# A nanobody against a YraN family protein from Oceanospirillum

The starting design is a nanobody that rests against a helix, a strand and the C-terminal tail of its target, a YraN family protein from Oceanospirillum. All structures and effects on binding described here are a prediction model's estimates, and none has been measured.

Target sequence: MTSPTQKAGYKAEDEAESYLISHGLTALERNVHFKTGELDLIMQDRDTLVFVEVRYRKNKRFGSPAETVTRSKQEKLIRSALLYCQKNNITSPWRIDVVAINDNPNSVAREISWIPSAVTA

Starting nanobody: QVQLQESGGGLVQPGGSLRLSCAASGSISNFLLMGWYRQAPGKQREQVATILKNGRTVYADSVKGRFTISRDNAKNTVYLQMNSLKPEDTAVYYCNALNEVRSGLYFMSWGQGTQVTVSS

Computed backbone of the complex, before any changes:
Amino acid sequence: MTSPTQKAGYKAEDEAESYLISHGLTALERNVHFKTGELDLIMQDRDTLVFVEVRYRKNKRFGSPAETVTRSKQEKLIRSALLYCQKNNITSPWRIDVVAINDNPNSVAREISWIPSAVTA
Amino acid sequence: QVQLQESGGGLVQPGGSLRLSCAASGSISNFLLMGWYRQAPGKQREQVATILKNGRTVYADSVKGRFTISRDNAKNTVYLQMNSLKPEDTAVYYCNALNEVRSGLYFMSWGQGTQVTVSS
């Protein structure tokens, strides 16, 4: 049985993937697990491999925006992306994007923010 | 693109030592990591040792205590000191380096490899 939190994350991942596909990316894999962490979405943007961190915030007004990723999480994402590239013999450039999905109390539609190359070293 | 050139491979008897060098064509001070992989005939390429920008090191279990990775930023060179060599260490050894080639865009560079052969 999927927990309520896990189900909300699943829905957010579906929305993020659909959003990115509508912007020209191709879906490759989801939820790839390593000891260093999990890679939510793995996509292709032309010749660049794209790892996507999907963030969900139910109430944007309280706390950090969903698009904010801690330094510790950024480091884990880079390490996990590197492991993926090693395992799959990736020879292309790659990046890590953030897709943030926020519920907006002033809107019936969920707000999606796409931050390409969001994780820097 | 950064070019990586390995050297120091060769034929050595079991129990012997070799020191591999990986010279980069440019500054290595900003690389996120550099490291060594190896590939024996008929096997997949496997991690041997990695050194991160912050100096942390990661080793494969099979080489811990025998191999030491180090970095000399002034010479743009990474080393692999290999002690107590075993026939199982026979492989082509590849140097690699991870660059952030533009903000948030990453690329892994590889050398052409150097042969290490451990036989009695």

Residues are numbered sequentially along each chain, without an antibody scheme. In the nanobody's CDR3 loop, Tyr106 pairs backbone to backbone with target Trp94 and packs against it, while also hydrogen-bonding to the main chain of target Val119 and Ala121. Its neighbours Leu105 and Phe107 cover target Ser92 to Trp94. Binder Leu98 lies against target Leu82 and Trp94, and binder Glu100 bonds to the backbone of target Ala121. From CDR1, Leu32 meets target Ile78 and Ala121, and Leu33 meets target Leu82. Framework Tyr37 hydrogen-bonds to target Gln86.

Every change is in the nanobody, and each mutant is compared with the parent sequence, meaning the best design so far.

## 1. Asn54Asp

Asn54Asp, in CDR2, is predicted to boost binding and enters the parent sequence. The change adds a negative charge with little difference in shape. Neither residue has a lasting partner on the target here, so contacts do not explain the gain.

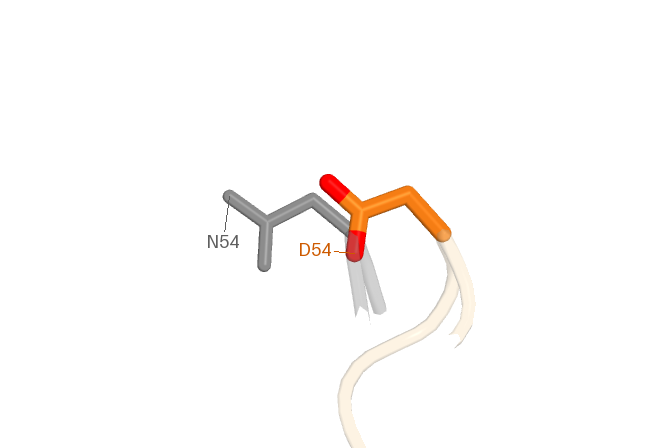
Asn54Asp, with the old side chain gray and the new one orange; target residues, blue in the close-ups, are too distant to be drawn here. Here and below, any dashes link polar atoms that lie close in one sampled model; a bond that most other predictions lack is treated as absent in the text.

## 2. Leu98Phe and Gly104Asn

Together, the CDR3 changes Leu98Phe and Gly104Asn are predicted to diminish binding greatly, and both are discarded. Leu98 sits on target Leu82 and Trp94, while Gly104 skims target Trp94 to Ile96 and the tail. The mutant docks differently: Phe98 meets target Ser18, Tyr19 and Ile112, and Asn104 pairs with the backbone of that isoleucine. One or both larger residues may not fit the original site.

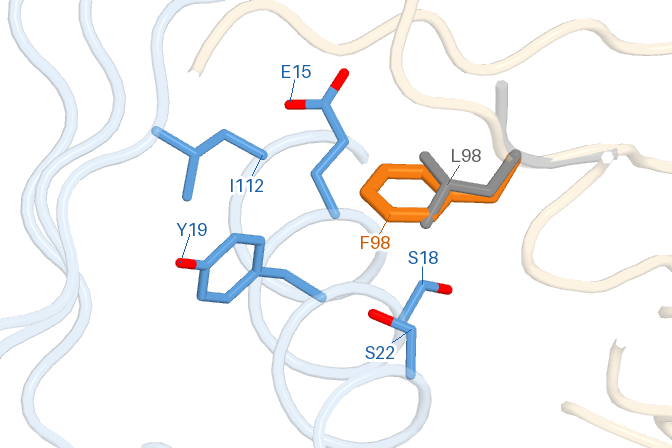
Leu98Phe near target Ser18, Tyr19 and Ile112, with the old binder laid onto the new pose.

## 3. Leu98Phe and Gly104Phe

Pairing Leu98Phe with Gly104Phe sharply diminishes predicted binding, so the parent sequence stands. Phe98 again moves to target Ser18, Tyr19 and Ile112, and position 104 makes the same backbone bond. Since amide and ring behave alike, polarity at 104 is probably not the deciding factor.

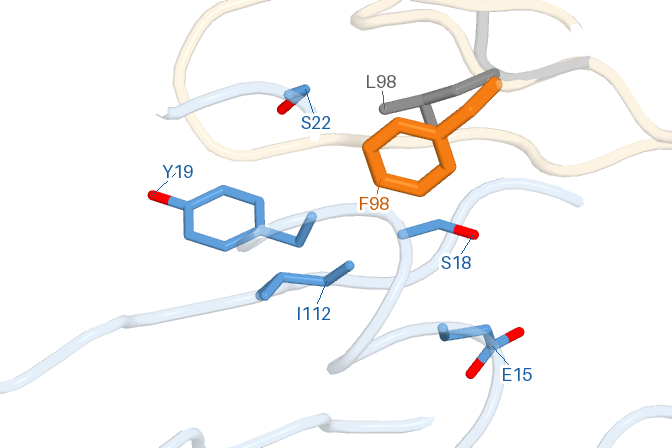
Leu98Phe beside target Ser18, Tyr19 and Ile112, with the old binder superposed on this mutant's pose.

## 4. Leu105Ser

Leu105Ser, in CDR3, is predicted to diminish binding severely and is dropped. Leucine rests against the ring of target Pro93, whereas the serine mutant cannot be placed reliably. A short polar side chain presumably gives up a nonpolar contact on which this parent sequence depends.

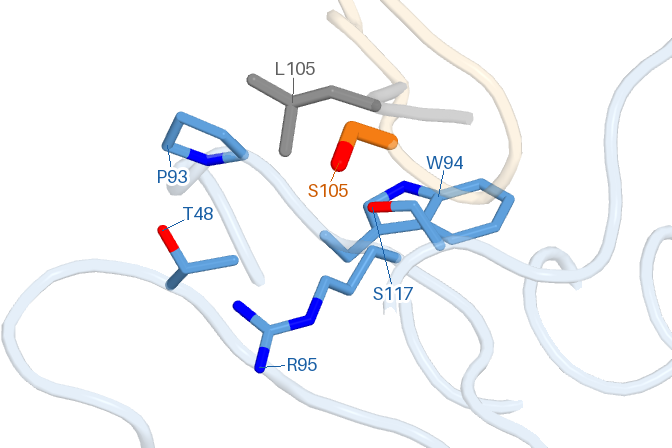
Leu105Ser laid onto the earlier pose, near target Thr48, Pro93 and Trp94.

## 5. Gly104Asp

Gly104Asp alone greatly diminishes predicted binding and is not kept. Glycine lightly brushes the target strand at Trp94 to Ile96 and the tail at Ser117, Val119 and Thr120. With aspartate, no dependable arrangement emerges. Glycine may matter because it takes so little room, or because it permits backbone angles that other residues resist.

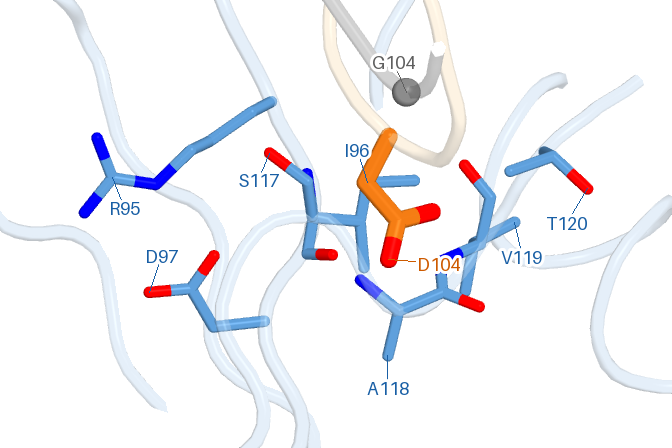
Gly104Asp laid onto the earlier pose, among target Arg95, Ile96, Asp97 and Ser117 to Thr120.

## 6. Phe31Leu and Leu98Val

Phe31Leu in CDR1 and Leu98Val in CDR3 are jointly predicted to boost binding, and both are carried forward. Position 31 has no persistent target contact in either form. Valine keeps target Leu82 but leaves Trp94. Elsewhere, binder Met108 settles on target Leu82 and Cys85, and binder Arg45 hydrogen-bonds to target Asn89. The shorter valine may let the helix approach more closely, although credit cannot be divided between the changes.

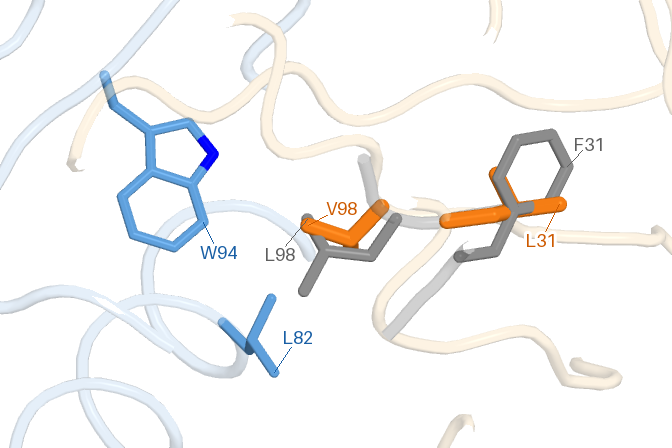
Leu98Val and Phe31Leu, with target Leu82 and Trp94.

## 7. Val98Met and Gly104Asn

With Val98Met and Gly104Asn, predicted binding is much diminished, and the parent sequence is retained. Compact valine against target Leu82 gives way to a long flexible chain, position 104 acquires a side chain, and the docking becomes uncertain. Losing glycine could suffice, as in mutant 5, so methionine's own effect is unknown.

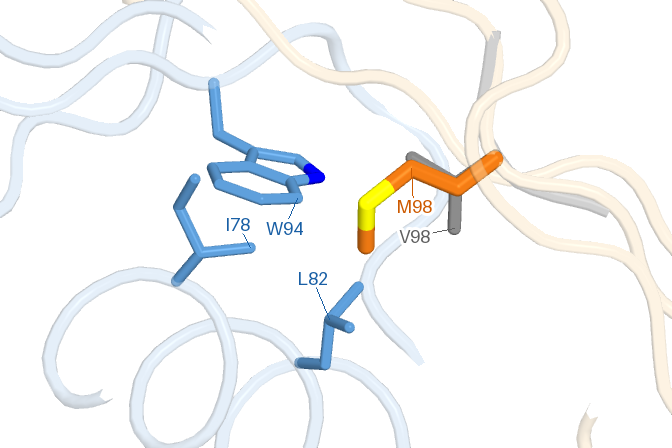
Val98Met laid onto the earlier pose, beside target Ile78, Leu82 and Trp94.

## 8. Gly104Arg and Tyr106Asp

Gly104Arg with Tyr106Asp is predicted to diminish binding drastically, and neither is adopted. In the parent sequence, these positions lie along target Trp94 and the tail, with tyrosine bonding to both. The mutant finds no convincing position. Two charges may be hard to accommodate on this partly nonpolar surface, though the loss of glycine could again be enough.

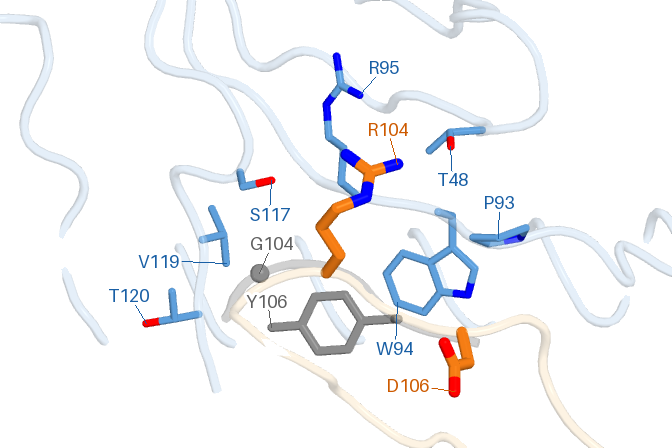
Tyr106Asp and Gly104Arg laid onto the earlier pose, near target Trp94, Arg95 and Val119.

## 9. Phe107Leu

Phe107Leu, in CDR3, diminishes predicted binding, so phenylalanine stays. Its ring spans target Thr91, Ser92 and Pro93, while leucine reaches only Ser92 and Pro93. Binder Arg45 also loses target Asn89, and binder Met108 loses target Leu82. A broad, flat side chain seems to cover this loop better than a branched one.

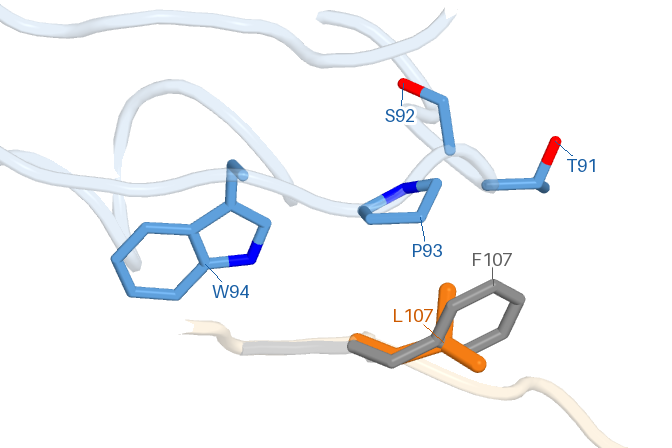
Phe107Leu against target Thr91 to Trp94.

## 10. Met108Ala

Met108Ala, near the end of CDR3, is predicted to boost binding and joins the parent sequence. Methionine touches target Leu82 and Cys85, whereas alanine touches Cys85 and Trp94. The framework contacts rearrange: Tyr37 shifts its packing from target Gln86 to Leu83, Arg45 trades hydrogen bonds for packing on target Gln86, and Gln47 bonds to target Arg79. Removing bulk plausibly lets the nanobody sit better along the helix.

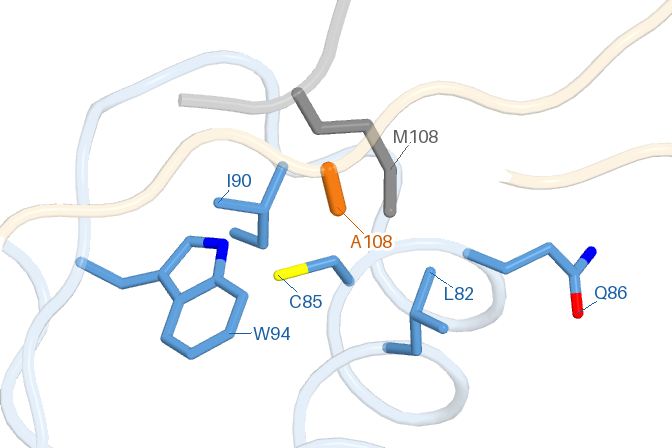
Met108Ala among target Leu82, Cys85, Gln86 and Trp94.

## 11. Tyr106Asn

Tyr106Asn leaves predicted binding essentially unchanged and is not carried forward. Asparagine preserves the backbone pairing and packing with target Trp94 but loses the hydrogen bonds to target Val119 and Ala121. Binder Asp54 gains a salt bridge to target Arg71, while binder Phe107 leaves target Thr91. Tyrosine's bonds to the tail appear either dispensable or offset by the new ion pair.

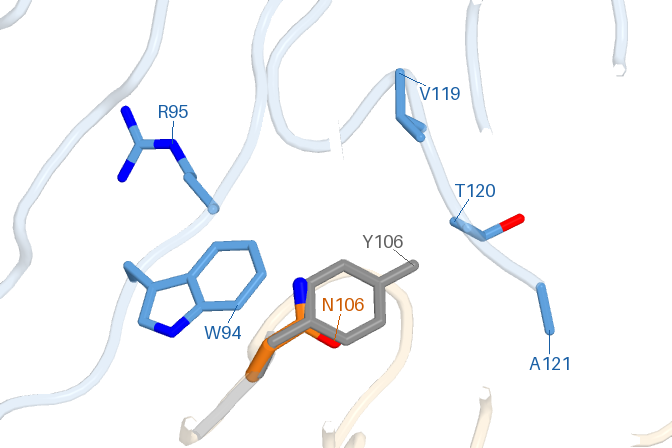
Tyr106Asn with target Trp94, Val119 and Ala121.

## 12. Leu105Ser and Phe107Leu

Combining Leu105Ser and Phe107Leu is predicted to diminish binding, and the mutant is set aside. Serine gives up target Pro93 and only grazes its surroundings, while Leu107 falls short of target Thr91. Binder Arg102 gains a salt bridge to target Asp47 and a hydrogen bond to target Thr48, apparently too little to repay the lost packing. The complex holds its pose, unlike mutant 4, suggesting that serine's cost depends on the surrounding sequence.

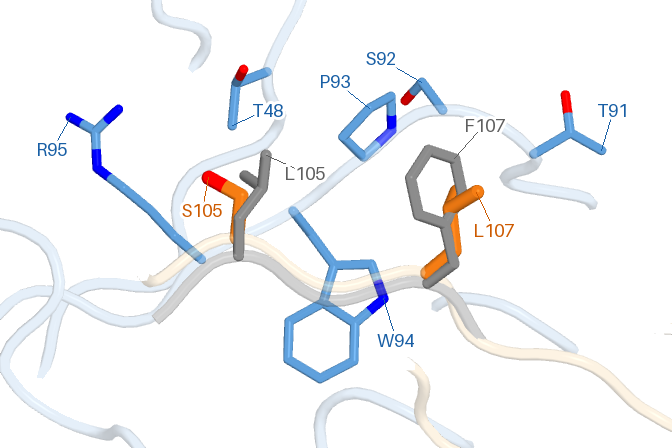
Phe107Leu and Leu105Ser near target Thr48 and Thr91 to Arg95.

## 13. Val98Leu and Ala108Leu

Predicted binding holds about level with Val98Leu and Ala108Leu, leaving the parent sequence in place. Val98 by now touches target Ile78, Leu82 and Trp94, of which leucine retains only Trp94. Leu108 keeps target Cys85 and exchanges Trp94 for Leu82. The framework contacts gained in mutant 10 vanish, but others form, including binder Leu33 on target Leu82. This hydrophobic patch seems to accept more than one aliphatic arrangement.

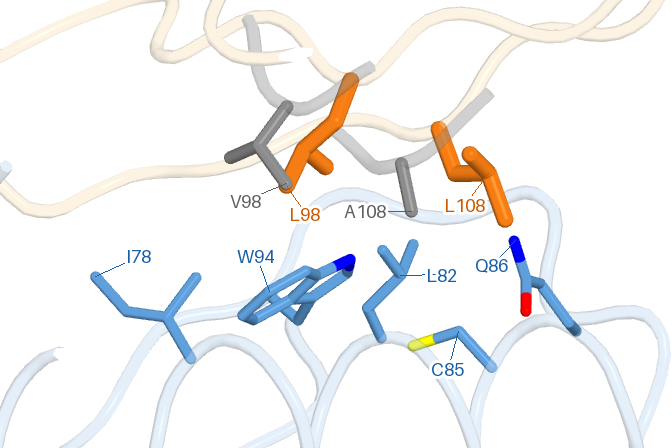
Ala108Leu and Val98Leu against target Ile78, Leu82, Cys85 and Trp94.

## 14. Phe107Leu

Phe107Leu, now beside Ala108, is predicted to diminish binding and is left behind. Leucine again misses target Thr91, and new packing of binder Leu105 on target Trp94 does not compensate. The same result in two backgrounds supports a preference for the aromatic ring.

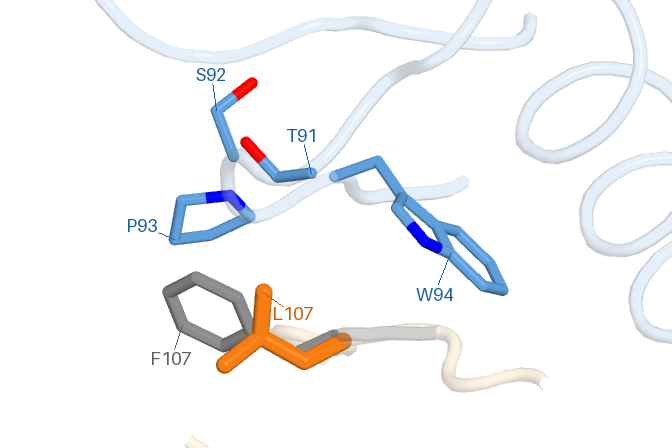
Phe107Leu beside target Thr91, Ser92 and Pro93.

## 15. Leu32Ser and Ser103Pro

Leu32Ser in CDR1 and Ser103Pro in CDR3 boost predicted binding, giving a new parent sequence. Leu32 packs against target Ile78 and Ala121, whereas serine merely brushes Ala121. Position 103 stays in faint contact with target Ser117 and Thr120. Binder Gln47 loses target Arg79 and binder Phe107 loses target Thr91, so these contacts do not account for the gain. Proline may stiffen the loop favourably, but neither change is tested alone.

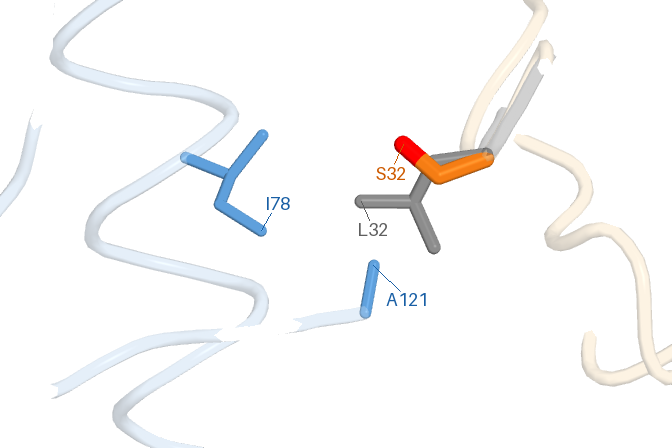
Leu32Ser with target Ile78 and Ala121.

## 16. Asp54Gln and Gly104Trp

Asp54Gln with Gly104Trp is predicted to diminish binding steeply, and both are rejected. In this parent sequence Asp54 forms a salt bridge with target Arg71, while neutral glutamine finds no regular partner. Tryptophan packs against target Ser117 and Thr120, but binder Glu100 loses target Ala121 and binder Val98 loses target Ile78. The indole may wedge CDR3 away, and the missing charge may add to the cost.

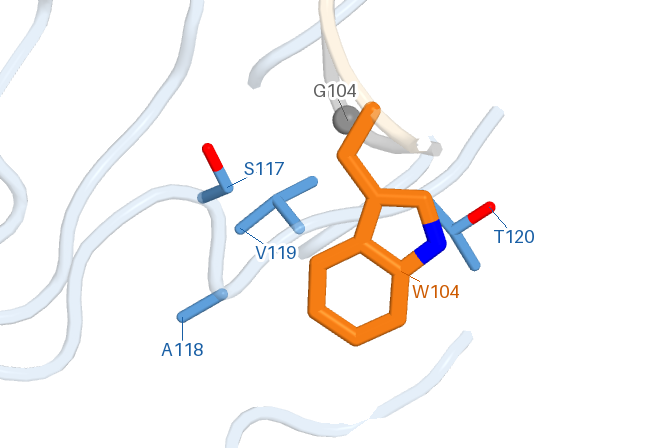
Gly104Trp against target Ser117 to Thr120.

## 17. Asn96Thr and Leu105Phe

The CDR3 changes Asn96Thr and Leu105Phe make little difference to predicted binding and are not retained. Threonine touches target Leu82 as asparagine does. Phenylalanine keeps target Pro93 and adds Thr48, while binder Val58 gains packing on target Arg79. Either sizeable nonpolar residue seems adequate at 105.

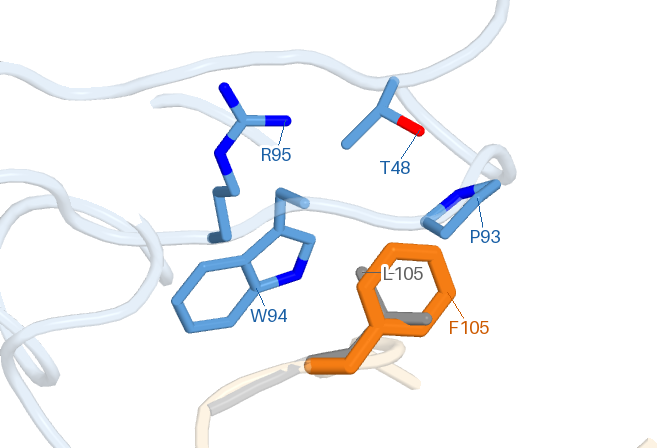
Leu105Phe near target Thr48, Pro93 and Trp94.

## 18. Val58Glu and Val98Phe

Val58Glu in CDR2 and Val98Phe in CDR3 are predicted to diminish binding greatly, so the parent sequence stands. The nanobody shifts: position 58 moves from the edge of target Glu75 and Arg79 to Gln86, and position 98 leaves target Ile78 and Leu82 for Ile90 and Thr91, keeping Trp94. Every mutant containing Phe98 is displaced, suggesting that the ring is too large here, although it always comes with another change.

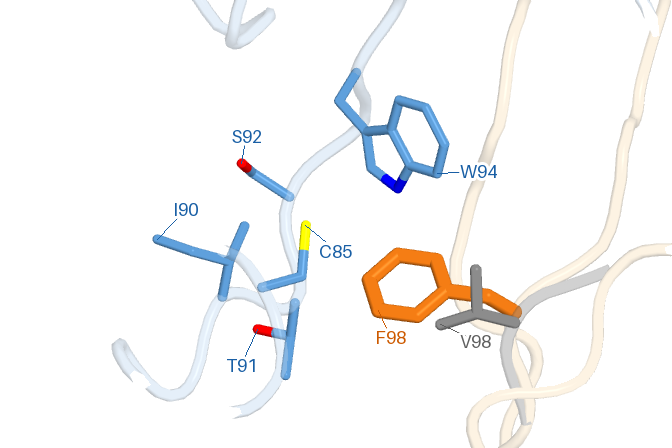
Val98Phe near target Ile90, Thr91 and Trp94, with the old binder laid onto the new pose.

## The resulting design

The best design is mutant 15, which carries Phe31Leu, Leu32Ser, Asn54Asp, Leu98Val, Ser103Pro and Met108Ala. Its interface is modelled with confidence, and its predicted binding is far better than that of the starting design.

Final nanobody: QVQLQESGGGLVQPGGSLRLSCAASGSISNLSLMGWYRQAPGKQREQVATILKDGRTVYADSVKGRFTISRDNAKNTVYLQMNSLKPEDTAVYYCNAVNEVRPGLYFASWGQGTQVTVSS

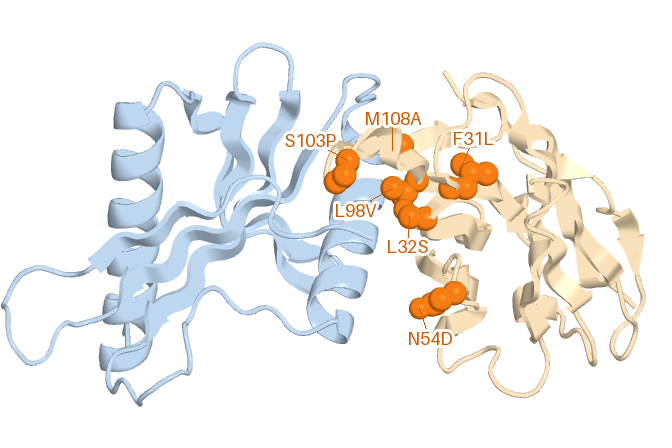
The whole final complex, with the target pale blue, the binder pale orange and side chains that differ from the start as orange spheres.

## What this target wants from a binder

The predictions favour a CDR3 that pairs its backbone with target Trp94 through position 106, where tyrosine or asparagine serves. Around target Pro93, they favour leucine or phenylalanine at binder position 105, and phenylalanine over leucine at 107. Glycine is preferred at 104: every mutant replacing it fares far worse, though only aspartate is tested alone.

On the hydrophobic patch of target Ile78, Leu82, Cys85 and Trp94, the predictions favour aliphatic residues, with valine at binder position 98 and alanine at 108, or about equally a pair of leucines. At the margins, the best design sets Asp54 opposite target Arg71 and Glu100 against the backbone of target Ala121, while framework Tyr37, Arg45 and Trp110 line the helix.

The predictions argue against a side chain at 104, serine at 105 and, less certainly, phenylalanine at 98.